# Designing a nanobody against a Streptomyces DksA-type protein

The target was a DksA C4-type domain-containing protein from Streptomyces, and the sequence used may be just one domain of it. The site consisted largely of loops, with short strand segments and one face of a helix, and it mixed hydrophobic side chains with acidic ones.

Target sequence: MHDPHPSELSRLAKLRVVEEYQAHQLERTRAVIRELEAEQERQRERDKKRRIEVSWKLQPSRADGGVALLHRANCGLYTKQIGYLDAMEAQIAMAEEGIECCQICRPQD

Starting nanobody (VHH): QVKLQQSGGGLVQPGGSLRLSCAASESIRLFERTGWYRQAPGNQRELVATIDFDEDTTYADSVKGRFTISRDNAKNTVYLQMNNLEPGDTAVYYCNLKRFSRTTGGPEYWGQGTQVTVSS

Predicted starting complex, target first:
Amino acid sequence: MHDPHPSELSRLAKLRVVEEYQAHQLERTRAVIRELEAEQERQRERDKKRRIEVSWKLQPSRADGGVALLHRANCGLYTKQIGYLDAMEAQIAMAEEGIECCQICRPQD
Amino acid sequence: QVKLQQSGGGLVQPGGSLRLSCAASESIRLFERTGWYRQAPGNQRELVATIDFDEDTTYADSVKGRFTISRDNAKNTVYLQMNNLEPGDTAVYYCNLKRFSRTTGGPEYWGQGTQVTVSS
């Protein structure tokens, strides 16, 4: 068994420095990924909240031939995740004879 | 006043397909129910298919698995895709639209009818 040549020890020492640098760079990249993922989630929640604030839902009548009821999307009296309307559709719904506005969430206001 | 314009009927061999269309003169997004009926000579008009506001569908037993109702709100159009047609499907087909109403006798609108003939 031969003692390592000084240049071989120097090469090993250089490779250890490179290894630490690469590990550090990987962790920096992972931290950026985590931050970008967190920002995407915050954006998704912000978009969901905005959509709820500016959208409506139409509750069909429960009885054949009954009146449908228009709600704001976040109305606690009608929680189904279906029948969403945009602002133009909600305005048309407010004009329909067979569609009334919920008196609790007051979608016309 | 809603005007309905039907198209897509005709003569087809057994096993063939047709797609019926019913275009409305205004938005159909807020209608309570839309549907298709048919009437053969000497028979009463019968329900074929409906699709309601929540997009729940119903079908007559005689057409289940062969017919599909759909709508395209952007085009204000209701469709009936009819596959594997049989001579017994020969009839005049009518589209029907119904508004929400305070009473059960609320406004309904009918298309002009289109003839579908299945003949070998």

Residues are numbered sequentially along each chain, without an antibody numbering scheme. Every structure described here, and every gain, loss or lack of change, was computed rather than measured.

All three of the binder's complementarity-determining regions (CDRs) reached the target at the start. In CDR1, Leu30 rested on the target's Leu85, Ile92 and Ala93, beside the salt bridge from Arg29 to target Glu89. In CDR2, Phe53 covered the target's Leu58, Gly83 and Leu85. In CDR3, Phe100 nestled among the target's Leu58, Pro60, Ala68, Gly98 and Ile99, while Arg99 and Arg102 paired with target Glu96 and Glu100, respectively.

Each variant was built on, and compared with, the best design so far, called the incumbent. Replacements always refer to the binder.

## CDR3 and the loop around target Gly65

Variant 1 combined Glu32Asn, Arg102His and Thr103Leu, and the modelled interaction became much weaker. Glu32 had sat near the like charge of target Asp64, Arg102 had lain against target Val67 while pairing with Glu100, and Thr103 had made a main-chain hydrogen bond with target Gly65. The variant could not be placed reliably. Histidine is shorter than arginine and mostly uncharged, so losing the salt bridge may have mattered, but no single replacement could be blamed.

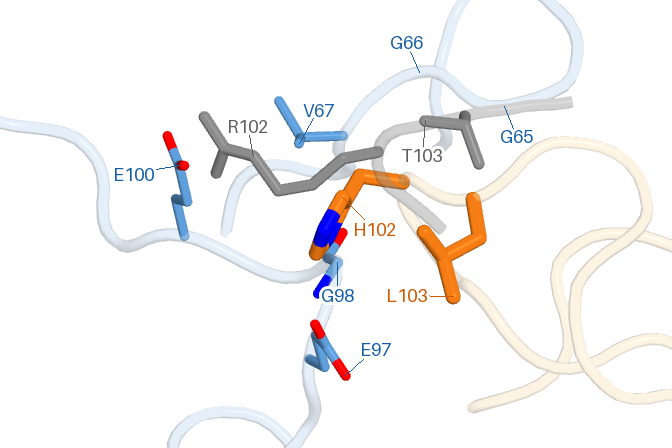
Arg102His and Thr103Leu near target Gly65, Val67 and Glu100, with old side chains in gray, new ones in orange and target residues in blue. Only one of the repeated predictions is pictured each time, with dashes for its possible hydrogen bonds; a bond that most other predictions lack is treated as absent in the text.

Ser101Leu, alone in variant 2, was predicted to be harmful. The serine had only grazed the target's Gly65, Gly66, Val67 and Gly98, and the leucine left no dependable binding geometry. A residue with little contact can still be constrained: this one perhaps needed to stay small for the two backbones to approach.

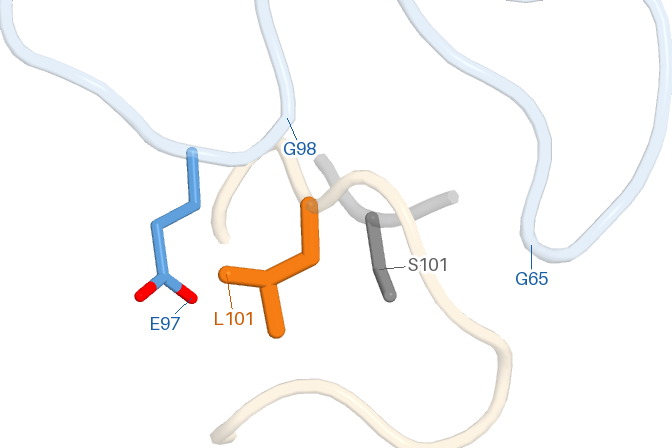
Ser101Leu beside target Gly65, Glu97 and Gly98.

With Phe100Trp, Arg102Tyr and Thr103Ile, variant 3 had a far weaker modelled interaction. No trustworthy complex emerged to show what became of Phe100's hydrophobic contacts, Arg102's salt bridge or Thr103's backbone bond. Tryptophan may have been too large, and tyrosine offered no positive charge to target Glu100, but neither was tested separately.

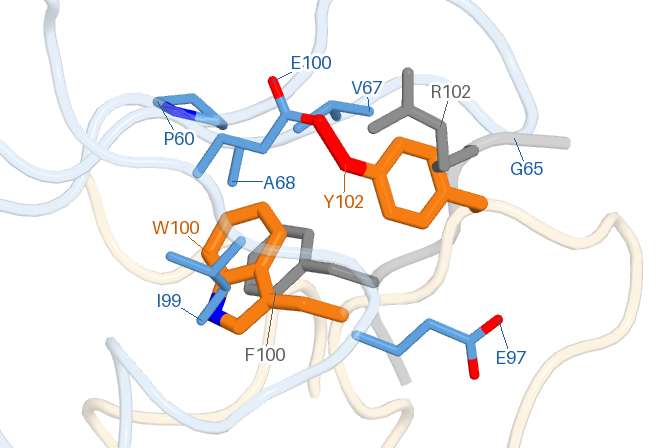
Phe100Trp and Arg102Tyr among target Pro60, Val67, Ala68, Ile99 and Glu100.

Variant 4, Thr104Arg, was predicted to be harmless but no help. Where threonine had brushed target Asp64 and Gly65, arginine lay against Asp64 and formed a salt bridge with it. The cost of desolvating the charges and restraining a flexible side chain may have cancelled the attraction. The starting design remained the incumbent.

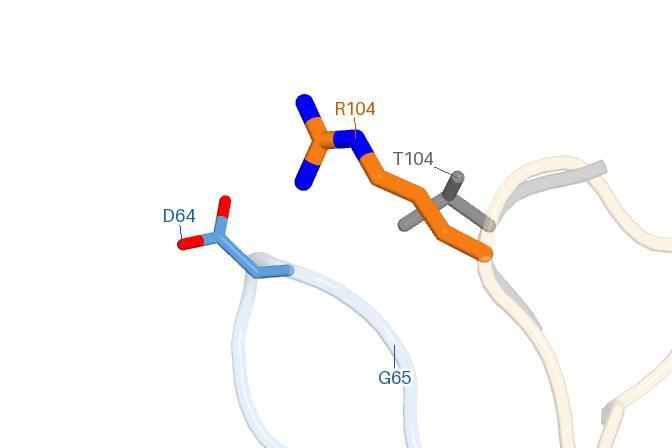
Thr104Arg next to target Asp64 and Gly65.

## CDR1 and the target's acidic residues

The modelled interaction weakened in variant 5, which carried only Arg29Phe. Arginine had donated a hydrogen bond to the backbone of target Tyr84 and paired with Glu89 on the helix. A phenyl ring can do neither, which plausibly explained why the binder found no well-defined position.

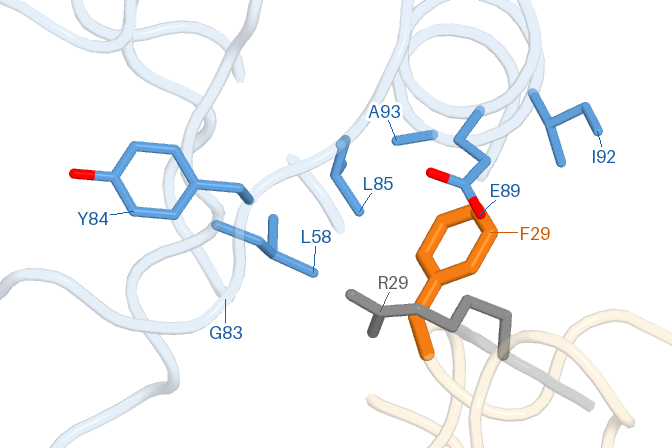
Arg29Phe near target Tyr84, Leu85, Glu89 and Ile92.

Glu32Ala, in variant 6, was predicted to be helpful. The glutamate had held a negative charge close to target Asp64, whereas alanine made no lasting contact. Elsewhere, the binder's Ser101 gained a main-chain hydrogen bond with target Gly66. Relief of charge repulsion was the likely cause, showing that a replacement can help without making contacts of its own. This variant became the incumbent.

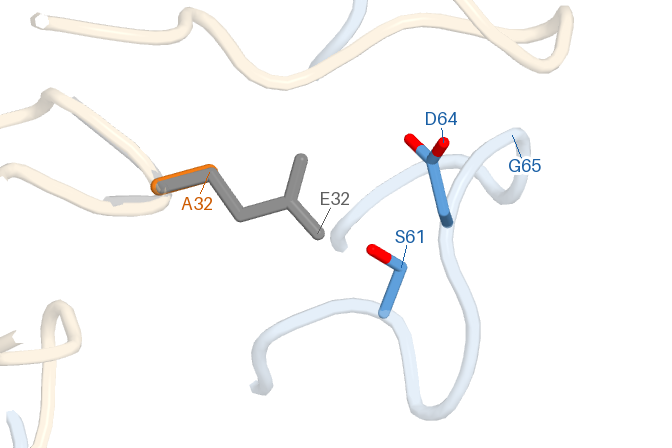
Glu32Ala near target Ser61, Asp64 and Gly65.

## Backbone contacts and the hydrophobic patch

Variant 7 paired Ser101Ile with Arg102Gln and was predicted to be very harmful. In the incumbent, Ser101 had bonded through its backbone to target Gly66, and Arg102 had engaged target Val67 and Glu100. The new arrangement was too uncertain to read. Added bulk at 101 and lost charge at 102 were both plausible causes.

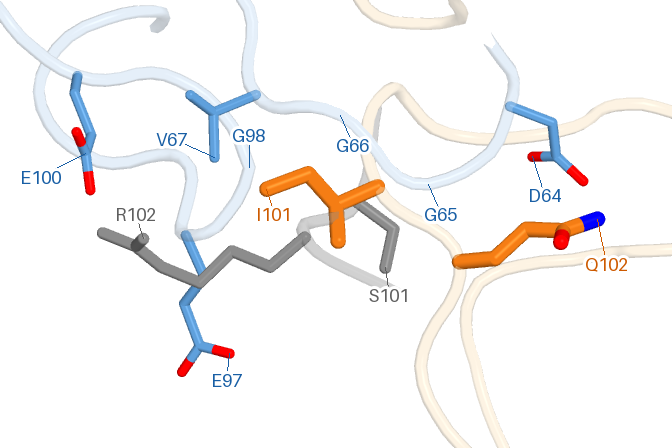
Ser101Ile and Arg102Gln, laid onto the earlier design's pose, beside target Gly66, Val67 and Glu100.

Arg29Tyr, Ser101His and Thr103Tyr made the modelled interaction much weaker in variant 8. Rings replaced the arginine that held target Tyr84 and Glu89, the serine bonded to target Gly66, and a threonine that by now only skimmed target Gly65. No convincing placement resulted. The loss echoed variants 2 and 5, although it could not be divided among the replacements.

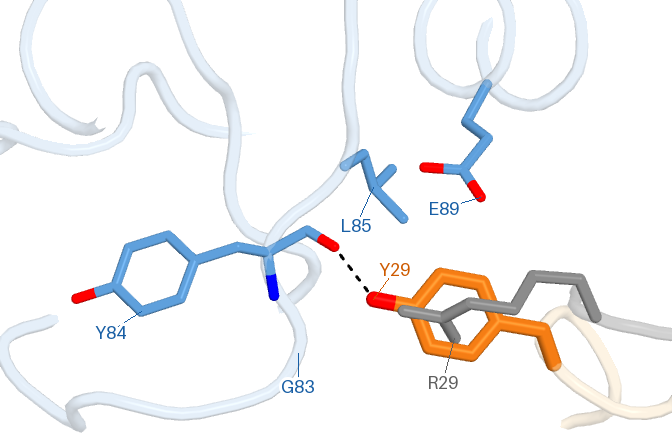
Arg29Tyr near target Gly83, Tyr84, Leu85 and Glu89.

Variant 9, with Phe53Ile and Gly105Glu, was predicted to be harmful. Phe53 had covered the target's Leu58, Pro60 and Gly83, and isoleucine kept only Leu58 and Pro60. Gly105's backbone hydrogen bond to target Asp64 vanished, and the glutamate found no partner. The binder's Ser27 gained a hydrogen bond to target Glu89, but Ser101 lost its bond to target Gly66. Placing another acid near Asp64 may have disturbed CDR3.

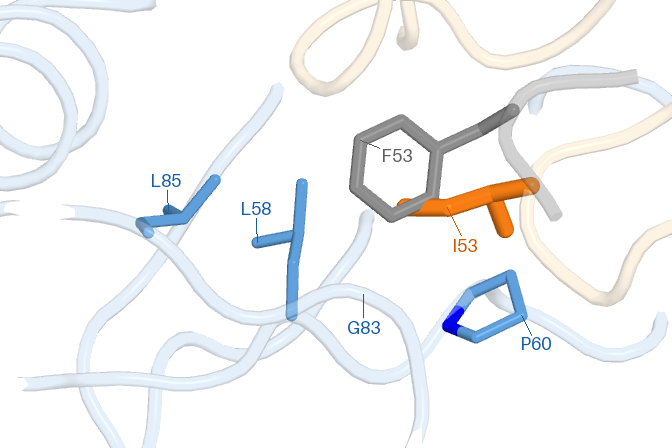
Phe53Ile against target Leu58, Pro60, Gly83 and Leu85.

## The loop from target Ser61 to Gly65

Variant 10 brought together Arg33Ser, Asp52Arg and Thr104Arg, and the modelled interaction grew stronger. Neither Arg33 nor Asp52 had made steady contact. Now Ser33 hydrogen-bonded to target Asp64, and Arg52 reached the backbone of target Ser61 and Arg62, a good use of arginine's donors on an exposed loop. The binder's Ser101 also gained main-chain bonds with target Gly65 and Val67. Arg104 had no stable partner, so the contacts pointed toward positions 33 and 52 without isolating either. All three replacements were carried forward.

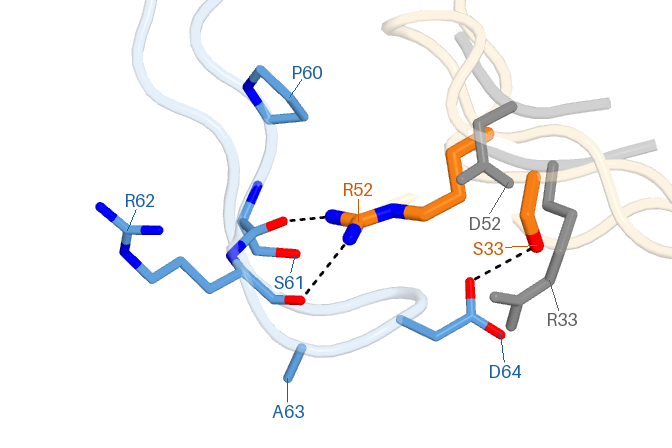
Asp52Arg and Arg33Ser along target Ser61, Arg62 and Asp64.

Ala32Ser and Thr103Ser, in variant 11, were together predicted to be helpful. Alanine had scarcely met target Gly65, but Ser32 hydrogen-bonded to both that residue's backbone and Asp64. Ser103 went from no contact, as threonine, to a glancing one with Gly65. The binder's Gly106 also gained a main-chain bond with target Gly65, and Phe100 reached target Ser61. A small, neutral hydroxyl seemed well suited to position 32, though the credit was shared. This became the incumbent.

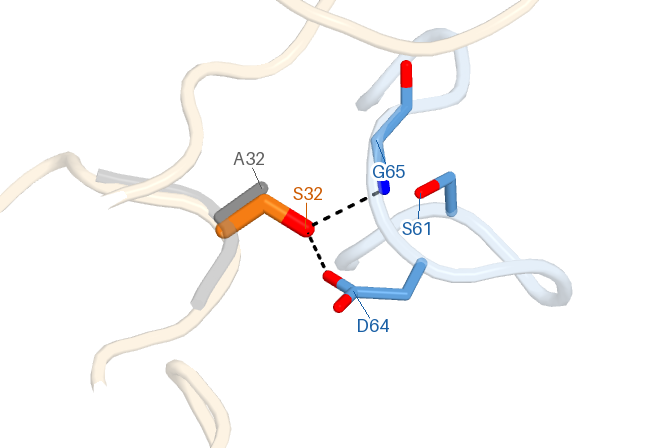
Ala32Ser beside target Ser61, Asp64 and Gly65.

## CDR1 and CDR2 between the loop and the helix

The modelled interaction was weaker in variant 12, made of Arg29Phe, Ser32Ala and Glu108Gln. Phe29 settled on the target's Leu85, Glu89 and Ile92, giving up arginine's polar bonds, while the neighbouring Leu30 shifted from target Leu85 and Ala93 toward Glu96. Ala32 touched target Gly65 but lost serine's hydrogen bonds. Position 108 made no steady contact either way. The new packing apparently did not repay the polar losses.

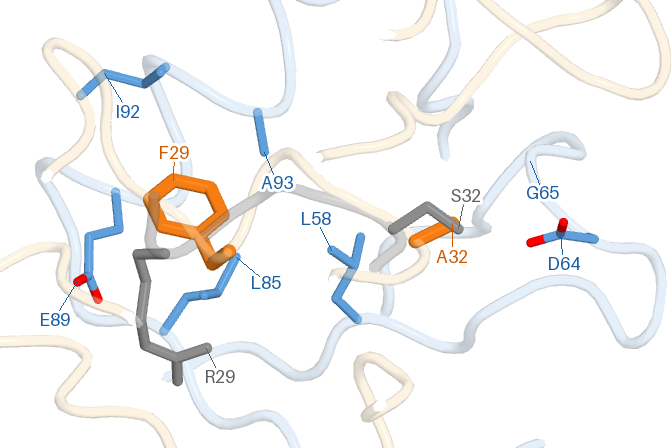
Arg29Phe and Ser32Ala with target Asp64, Gly65, Leu85, Glu89 and Ile92.

Variant 13 carried Ser32Ala, Ser33Arg and Phe53Val and was predicted to be harmful. Ala32 again gave up the hydrogen bonds to target Asp64 and Gly65, and Val53 kept only target Pro60 from the patch that phenylalanine had covered. The binder's Arg52 also lost its bond to target Arg62. Arg33 exchanged serine's hydrogen bond for a salt bridge with Asp64, but as in variant 4, such a pairing did not guarantee a gain.

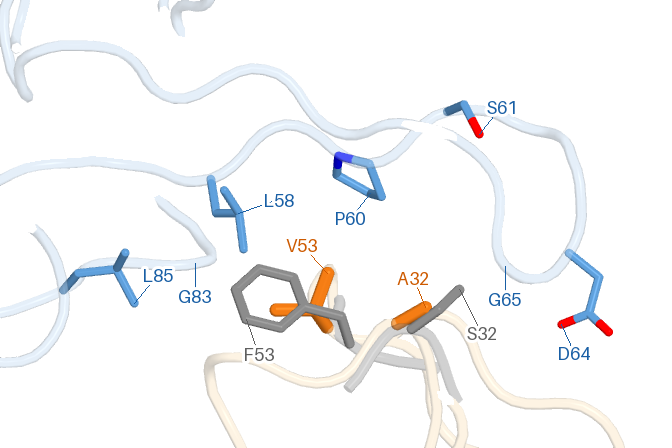
Phe53Val and Ser32Ala near target Leu58, Pro60, Asp64 and Gly65.

Ser27Asn with Phe53Val left the modelled interaction about the same in variant 14. Valine again lost target Leu58 and Gly83, while Asn27 hydrogen-bonded to target Glu89, which serine had not steadily reached. The binder's Asp54 also paired with target Lys80. These gains may have offset the lost packing, or the ring at 53 may have mattered little. The incumbent stayed.

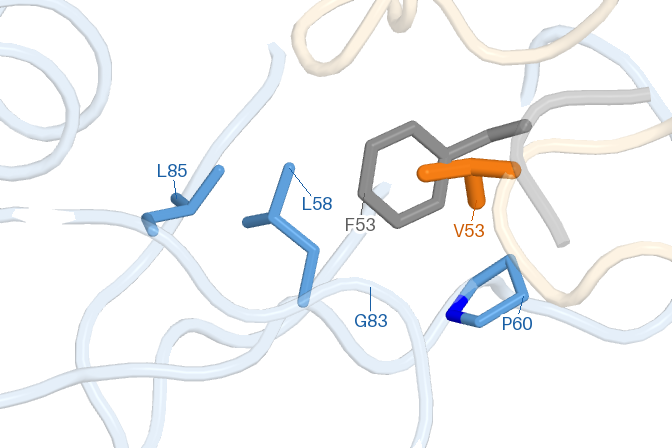
Phe53Val facing target Leu58, Pro60, Gly83 and Leu85.

Ser33Asn, alone in variant 15, was predicted to be very harmful. Asparagine kept the hydrogen bond to target Asp64 and pressed against that residue. However, the binder's Ser32 lost its own bond to Asp64, and its Lys98 no longer rested on target Asp64 and Gly65. The larger side chain probably crowded its neighbours, so preserving one bond came at the expense of the surrounding network.

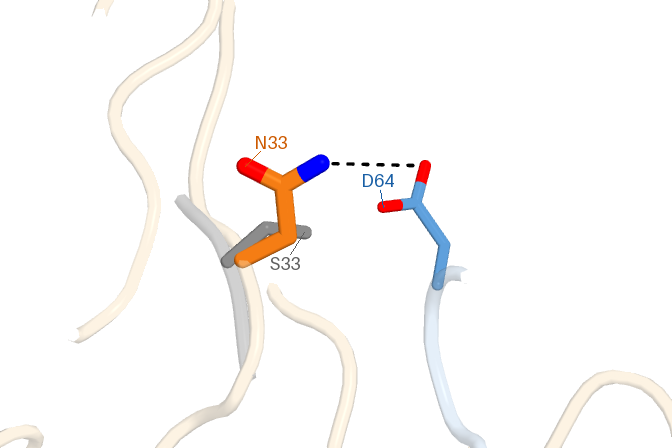
Ser33Asn beside target Asp64.

Variant 16 combined Arg29Phe, Ser32Ala and Gly105Asn, and the modelled interaction weakened. Phe29 spread over the target's Leu85, Glu89, Ile92 and Ala93, apparently displacing Leu30 from Leu85 and Ala93. The polar bonds of Arg29 and Ser32 were gone, as was Arg52's bond to target Arg62. Asn105 lost even glycine's faint contact with target Gly65. Extra hydrophobic contact again failed to compensate.

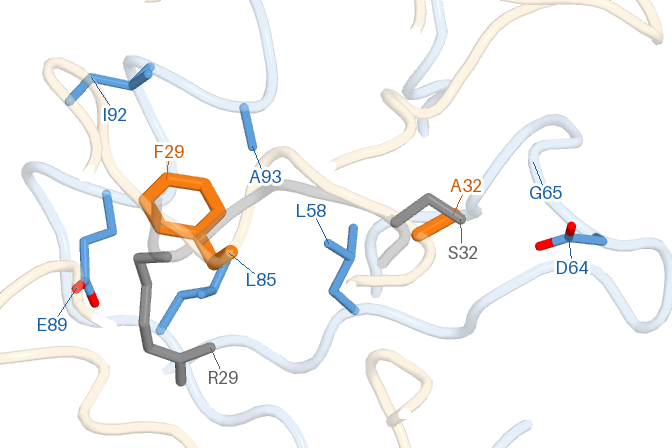
Arg29Phe and Ser32Ala near target Asp64, Gly65, Leu85, Glu89 and Ala93.

## What the target wants from a binder

The best design was variant 11, which differed from the start by Glu32Ser, Arg33Ser, Asp52Arg, Thr103Ser and Thr104Arg. Its modelled interaction was far stronger than the starting design's, although the predicted interface was only moderately confident.

Final sequence: QVKLQQSGGGLVQPGGSLRLSCAASESIRLFSSTGWYRQAPGNQRELVATIRFDEDTTYADSVKGRFTISRDNAKNTVYLQMNNLEPGDTAVYYCNLKRFSRSRGGPEYWGQGTQVTVSS

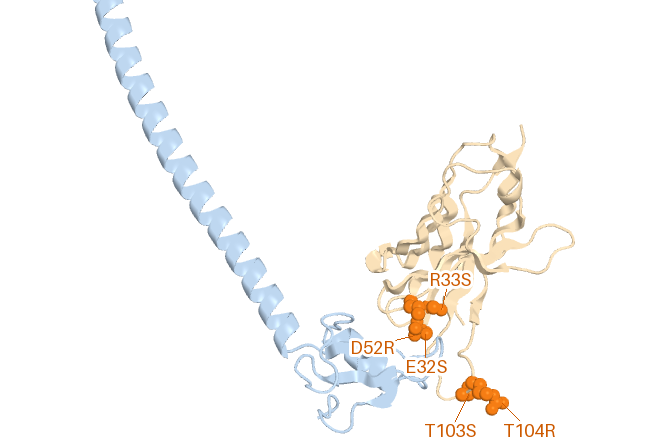
The whole final complex, with the target in pale blue, the binder in pale orange and side chains that differ from the start as orange spheres.

The predictions favored a close polar fit around the target's Asp64 loop. Serines at binder positions 32 and 33 supplied hydrogen bonds, Lys98 supplied a positive charge, and Arg52 held the loop's backbone. A small residue at 101 accompanied main-chain pairing with target Gly65 to Val67.

They also favored keeping arginine at 29, facing target Glu89. Arg99 and Arg102 met target Glu96 and Glu100, while Leu30 and Phe100 provided hydrophobic packing, though none of these four was tested alone. Position 53 appeared more tolerant, accepting valine when Asn27 came with it.

The changes to avoid, according to these predictions, were an acid near target Asp64, bulk at binder positions 33 or 101, and an aromatic ring in place of Arg29. An added salt bridge or a broader hydrophobic contact was not enough in itself, and the favored side chains were those that left their neighbours' bonds intact.